# Design review: a minibinder against a Clostridium helix-turn-helix domain protein

The binder covered a largely hydrophobic surface on a helix-turn-helix domain protein from Clostridium. Helix and strand side chains formed this patch, and a more polar loop ran beside it. All structures and binding outcomes described here were predicted by computation, not measured in a laboratory.

Target sequence: MDAFKILFKLKKKRIEKCKTQKDVARISGISQSHISEVENGLESPTLRTVEQIANSLKVNPLELLEIVN

Starting binder, 79 residues: MTNDERIEFIALAYASGLRLKVDKEELIELIKEADGSYEEFELEIDGEEYKAIEYVSKDGKKLVFYVDKDGELRAIILN

Backbone model:
């Protein structure tokens, strides 16, 4: 059975948008430490947190998910 | 995001292993307020039965949510 994987690419997308974690924190209102924890898989975000971060990067949250074959 | 998009994101996250902090009551409320339809049913996995809910979006996407034996929310994407 062929399977695909879906990856959460917050760090990749942030870097593509030329934003630091501090930039995202300032714009989104989410603490820099929480953003770091979410990016490194140390903390589970709420959907609202994901939406706020995505808005700071001017992307739809679904763009943070990447399909890998 | 629309409520359909929120429900889909949650399903993709839980199907893909992204740990997303979701209140089960919040998910149920999203499903009840969305424009699609839903049905509660008994899902059988390896001889065990789980209470499950199937959400069908207006676009025909079918998403199944259940709570596993460890209390973790799980999702299955059917199309």
């Amino acid at each position: 059975m062929d399977a695909f994987k879906i990856l959460f690419k917050l760090k990749k997308k942030r870097i593509e948008k030329c934003k630091t974690q501090k930039d995202v924190a300032r714009i989104s209102g989410i603490s820099q430490s929480h953003i770091s924890e979410v990016e490194n898989g140390l903390e589970s975000p709420t959907l609202r947190t994901v939406e706020q971060i995505a808005n700071s990067l001017k992307v739809n949250p679904l763009e943070l998910l990447e399909i890998v074959n | 995001m629309t409520n359909d998009e929120r429900i889909e994101f949650i399903a993709l996250a839980y199907a893909s292993g992204l740990r997303l902090k979701v209140d089960k009551e919040e998910l149920i409320e999203l499903i009840k307020e969305a424009d699609g339809s839903y049905e509660e049913f008994e899902l059988e996995i390896d001889g065990e039965e789980y209470k499950a809910i199937e959400y069908v979006s207006k676009d025909g996407k079918k998403l199944v949510f259940y709570v596993d034996k460890d209390g973790e929310l799980r999702a299955i994407i059917l199309n």

In the starting model, F9 on the binder's first helix lay against target L47, V50, P61, L62 and L65, and binder R6 formed a salt bridge with target E51. The following binder loop, L18 to K21, reached target F8 and target E43 to T46. Below, residues belong to the binder unless marked as the target's.

## Step 1: L18→V/R19→E

L18→V/R19→E was evaluated for its effect on binding, and the prediction was neutral. The shorter valine rested on target I6 instead of target F8, while glutamate hydrogen-bonded to target S44, as the backbone of R19 had done. The loop apparently exchanged comparable contacts, and the starting design remained the running best.

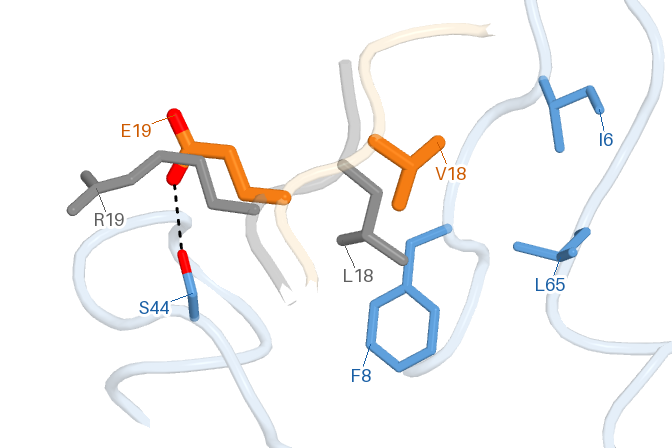
L18→V/R19→E near target I6, F8, S44 and L65, with old side chains gray, new ones orange and target residues blue. Each close-up shows one of several predicted models, with close polar atoms joined by dashes; the text follows the consensus of the predictions, so the two can differ.

## Step 2: I76→R

Next came I76→R, which tended to leave predicted binding alone. Neither side chain at this fourth-strand position kept contact with the target, which may explain why a new charge mattered so little. It was not kept.

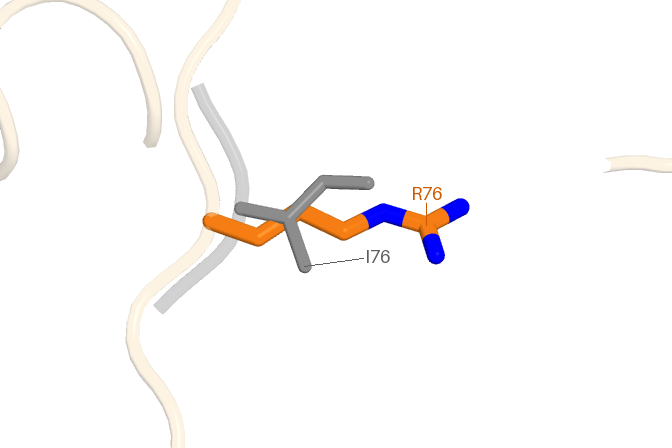
I76→R, with no target residue close enough to draw.

## Step 3: R19→K

Under R19→K, the modelled interface became neither stronger nor weaker. Lysine preserved the positive charge but only grazed target S44 and P45, in place of the backbone hydrogen bond to target S44. The running best was unchanged.

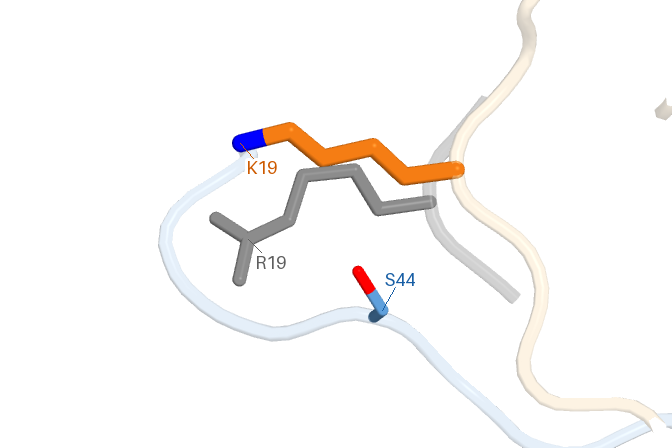
R19→K beside target S44.

## Step 4: A13→M

Incorporating A13→M was predicted to boost affinity greatly. Alanine, on the first helix, had made no lasting contact, whereas methionine reached far enough to brush target F8 and L65. Elsewhere, E8 settled against target L62, I10 lost its packing on target L47, and R19 lost its backbone hydrogen bond to target S44.

A long, flexible, nonpolar side chain plausibly filled space over the target's hydrophobic strand residues, although such light contacts explain the size of the gain only partly. This design became the running best.

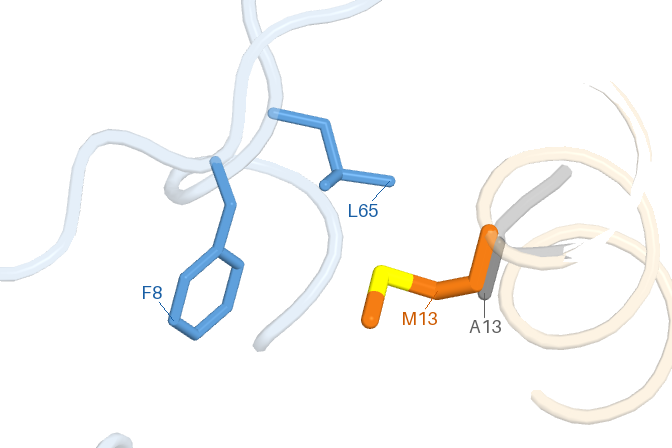
A13→M beside target F8 and L65.

## Step 5: R19→K/E33→N

The computed verdict on R19→K/E33→N was favorable. Lysine lay against target S44 just as arginine had, and position 33, on the second helix, had no steady target contact before or after. The contacts did not explain the gain. R19→K alone had been neutral before M13 was present, so neither mutation could be credited separately. Both were carried forward.

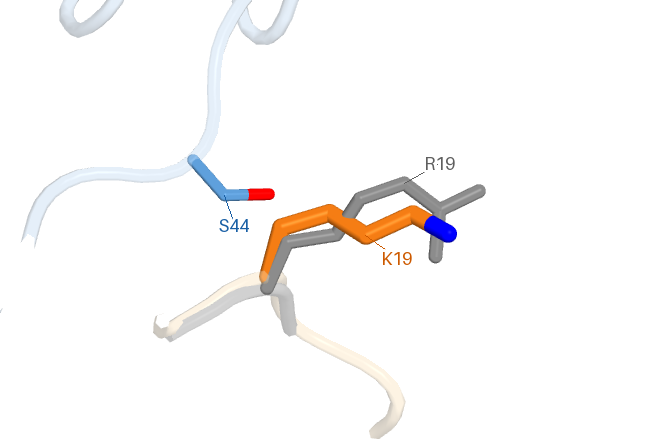
R19→K next to target S44.

## Step 6: E29→S

E29→S, tried next, tended to leave computed binding where it was. It removed a negative charge from the second helix, at a position where neither residue engaged the target, and it was set aside.

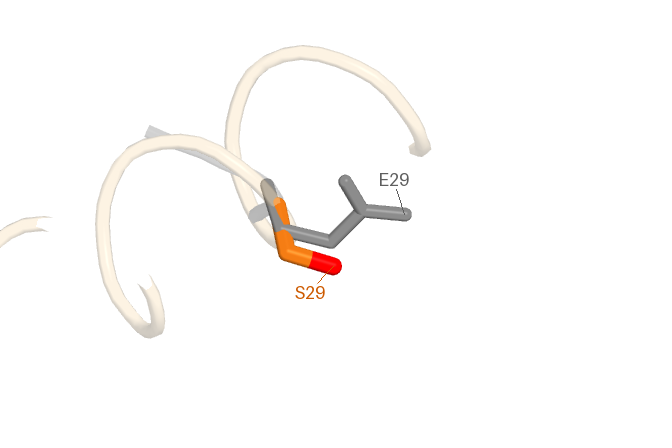
E29→S, with no target residue near enough to show.

## Step 7: Y14→K/L30→I/I77→V

Under Y14→K/L30→I/I77→V, the interface was predicted to become stronger. Position 30, on the second helix, skimmed target L47 as either leucine or isoleucine. Position 14 on the first helix and position 77 on the fourth strand held no target contact in either form.

In the loop, K19 gained packing against target G41, L20 eased off target P45, and K21 lost its salt bridge with target E43. The benefit may have come indirectly, through how the binder presented this loop, but no single mutation was isolated. All three joined the running best.

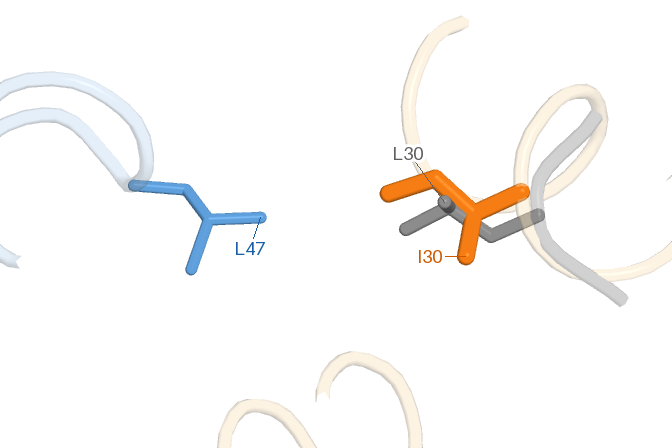
L30→I beside target L47.

## Step 8: E5→N/L18→K/E26→L

Incorporating E5→N/L18→K/E26→L sharply reduced predicted affinity. On the first helix, asparagine stayed against target L62 but lost the hydrogen bond that E5 had made to target N60. L18 had nestled against target I6, L7 and F8, and lysine replaced that packing with a hydrogen bond to the backbone of target I6. Position 26, on the second helix, lost a faint contact with target L47.

Other contacts shifted both ways: S16 gained target I6, for example, while R6 lost target L47. A charge beside the hydrophobic strand and the missing bond to target N60 were both plausible costs. The variant was dropped.

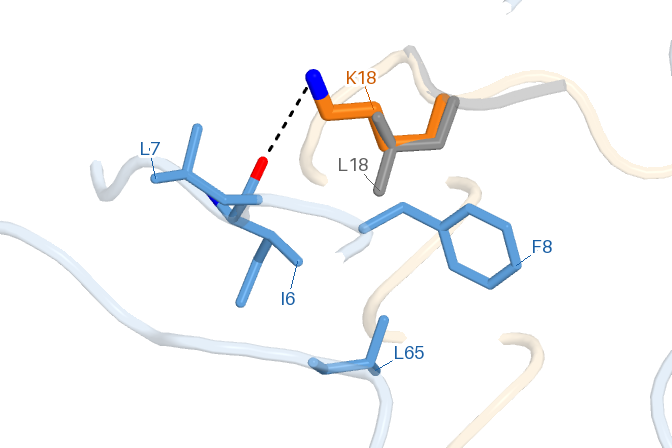
L18→K among target I6, L7, F8 and L65.

## Step 9: E49→K

E49→K was assessed, and the predicted effect on binding was neutral. This charge reversal lay on the second strand, where neither side chain had a stable partner on the target. It was not retained.

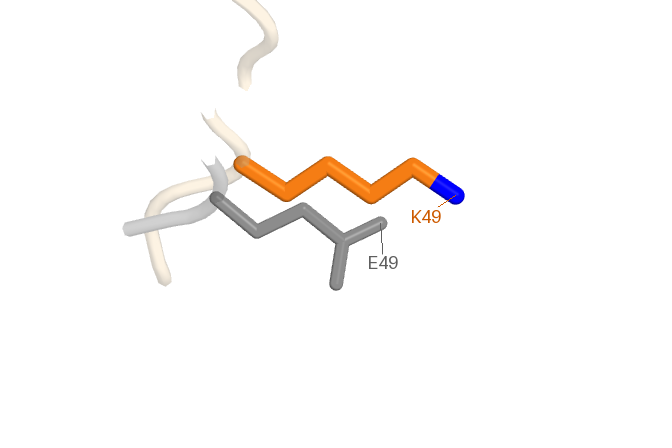
E49→K, with no target residue within drawing range.

## Step 10: L18→M/K62→R

Then came L18→M/K62→R, which tended to worsen modelled binding. Methionine only grazed target I6 and F8, where leucine had fitted against target I6, L7 and F8. S16 gained contact with target I6, and K19 lost its packing on target G41. Position 62, on the third strand, stayed out of contact.

Looser packing by the unbranched methionine was the likelier cause, though the two mutations were not separated. Neither was kept.

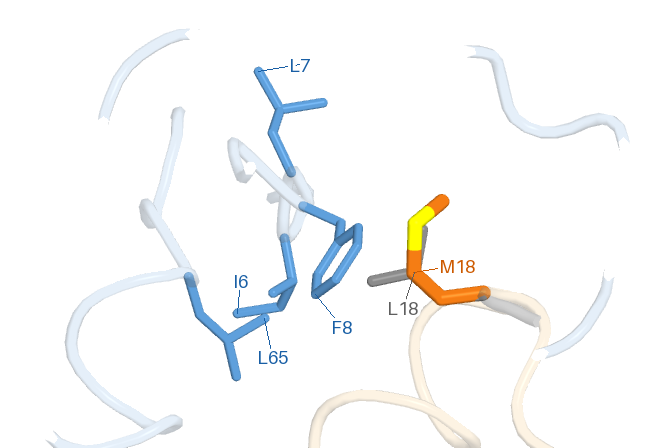
L18→M near target I6, L7, F8 and L65.

## Step 11: M13→Y/L20→D/K21→I

Under M13→Y/L20→D/K21→I, the interface was expected to become far weaker. In the running best, M13 rested on target F8, and L20 lightly touched target S44 through L47 and target V50. K21 lay along target S44 and T46, with a backbone-to-backbone hydrogen bond to target P45.

The variant could not be placed reliably, so its contacts were unknown. Aspartate near nonpolar target residues, a bulky tyrosine or a β-branched residue in the loop could each have interfered. The running best stood.

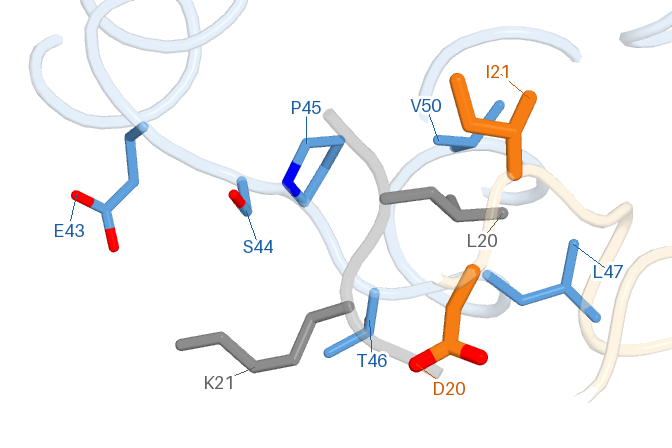
K21→I/L20→D laid onto the earlier design's pose, near target E43 to L47 and V50.

## Step 12: I10→N/K21→R/E26→P

Introducing I10→N/K21→R/E26→P was predicted to reduce affinity severely. I10 and E26 had each brushed target L47, and K21 had held the target loop around P45. No dependable bound arrangement emerged for the variant. Arginine kept the charge at position 21, but proline may have disrupted the second helix, and asparagine removed nonpolar bulk from the first. The cause remained unresolved, and all three were discarded.

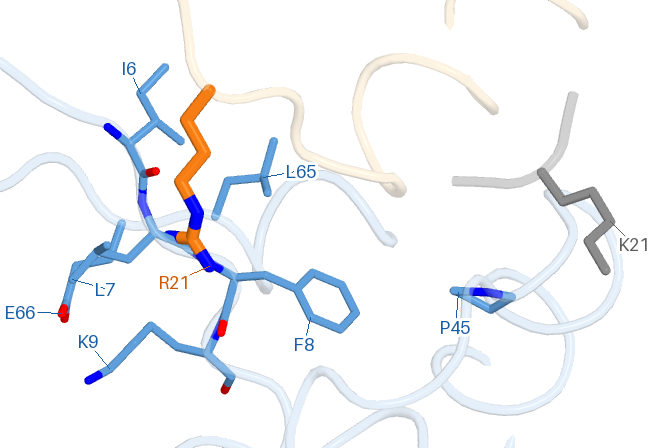
K21→R superposed on the earlier design's pose, with target I6 to K9, P45, L65 and E66.

## Step 13: F9→V/L20→R

F9→V/L20→R was evaluated, and the prediction was strongly unfavorable. The F9 ring had spanned target L47, V50, P61, L62 and L65, while L20 had sat lightly along the target loop and adjoining helix. The variant's position on the target was uncertain. Valine was probably too small to cover the patch, and arginine brought charge near target L47 and V50, so either could have contributed. The pair was rejected.

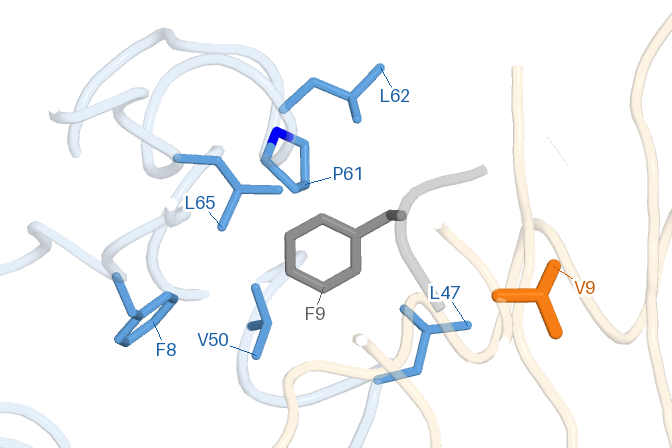
F9→V laid onto the earlier design's pose, among target F8, L47, V50, P61, L62 and L65.

## Step 14: E5→F

E5→F followed, and it tended to make predicted binding much worse. Glutamate had hydrogen-bonded to target N60 and leaned on target L62, and phenylalanine did neither. E8 also lost its packing on target L62, as did K19 on target G41. This single mutation suggested that the position needed a polar group able to reach target N60, consistent with the loss seen when the shorter asparagine was included in step 8. E5 stayed.

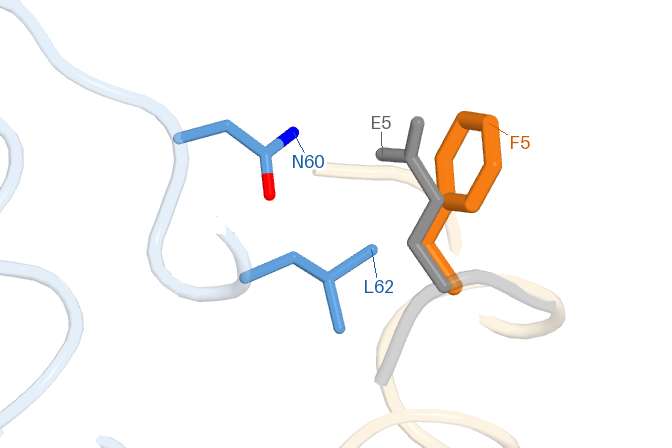
E5→F beside target N60 and L62.

## Step 15: E5→D/K19→R/L20→Q

Under E5→D/K19→R/L20→Q, the computed interface became much weaker. E5 had bonded to target N60, K19 had bonded to the backbone of target G41 while resting on target G41 and S44, and L20 had skimmed the neighboring surface. With no trustworthy model of the new complex, any explanation was tentative. Aspartate may have been too short, arginine may have fitted the loop differently, or glutamine may have been too polar. None was adopted.

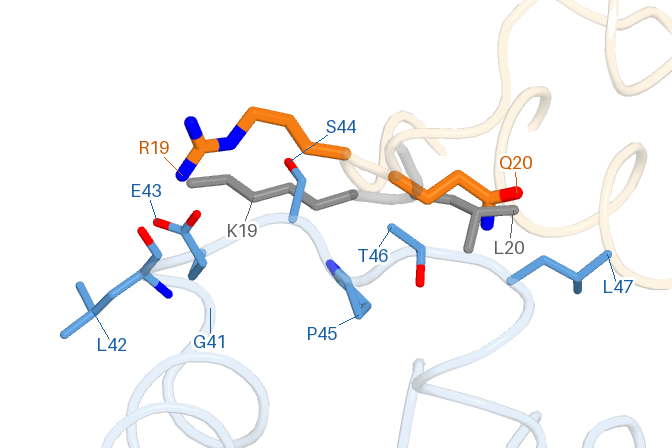
K19→R/L20→Q superposed on the earlier design's pose, along target G41 to L47.

## Step 16: L18→F

Incorporating L18→F greatly reduced predicted affinity. The ring lay against target F8 and P45, giving up leucine's contacts with target I6 and L7. K19 lost its hydrogen bond to target G41 and its packing on target G41 and S44.

S16 regained target I6, L20 regained target P45, and K21 recovered its salt bridge with target E43, but these did not compensate. The larger ring probably shifted the binder loop, and leucine was retained.

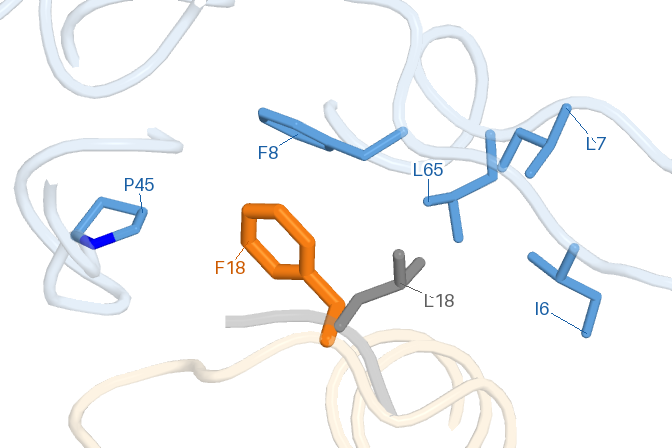
L18→F among target I6, L7, F8, P45 and L65.

## The resulting design

The best design overall came from step 7 and carried A13→M/Y14→K/R19→K/L30→I/E33→N/I77→V. It was predicted to bind far better than the start, with a confidently modelled interface.

Final sequence: MTNDERIEFIALMKASGLKLKVDKEELIEIIKNADGSYEEFELEIDGEEYKAIEYVSKDGKKLVFYVDKDGELRAIVLN

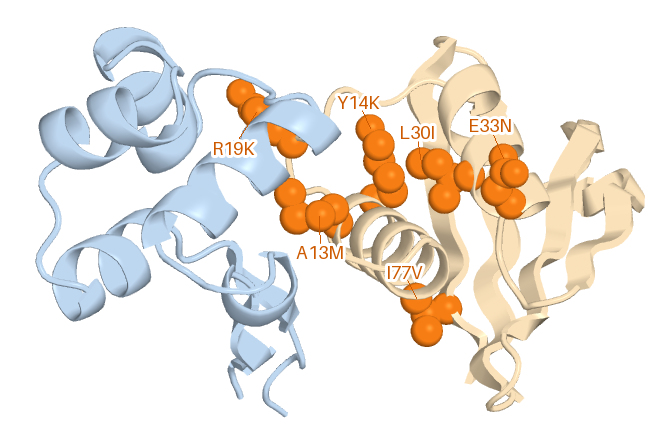
The whole final complex, with the target pale blue, the binder pale orange and side chains that differ from the start as orange spheres.

## What this target wants from a binder

The predictions favored a nonpolar helix face over the target's hydrophobic patch: aromatic F9 at its center, L12 on target I6 and L65, and a long, flexible M13 reaching target F8. A13→M was the only gain traced to a single mutation. Polar partners bordered this face, with E5 bonding to target N60 and R6 pairing with target E51, while M1 and E8 added packing.

In the loop, the predictions favored a branched aliphatic residue at position 18. Leucine was retained, valine was tolerated in an early pair, and variants with lysine, methionine or phenylalanine fared worse. K19 and K21 held the target loop through packing and hydrogen bonds to the backbone of target G41 and P45.

The clearest things to avoid were phenylalanine at position 5 or 18. Shortening E5, shrinking F9, making L20 polar, replacing K21 and putting proline in the second helix were also disfavored, though only in combinations. Single charge changes away from the interface left predicted binding about the same.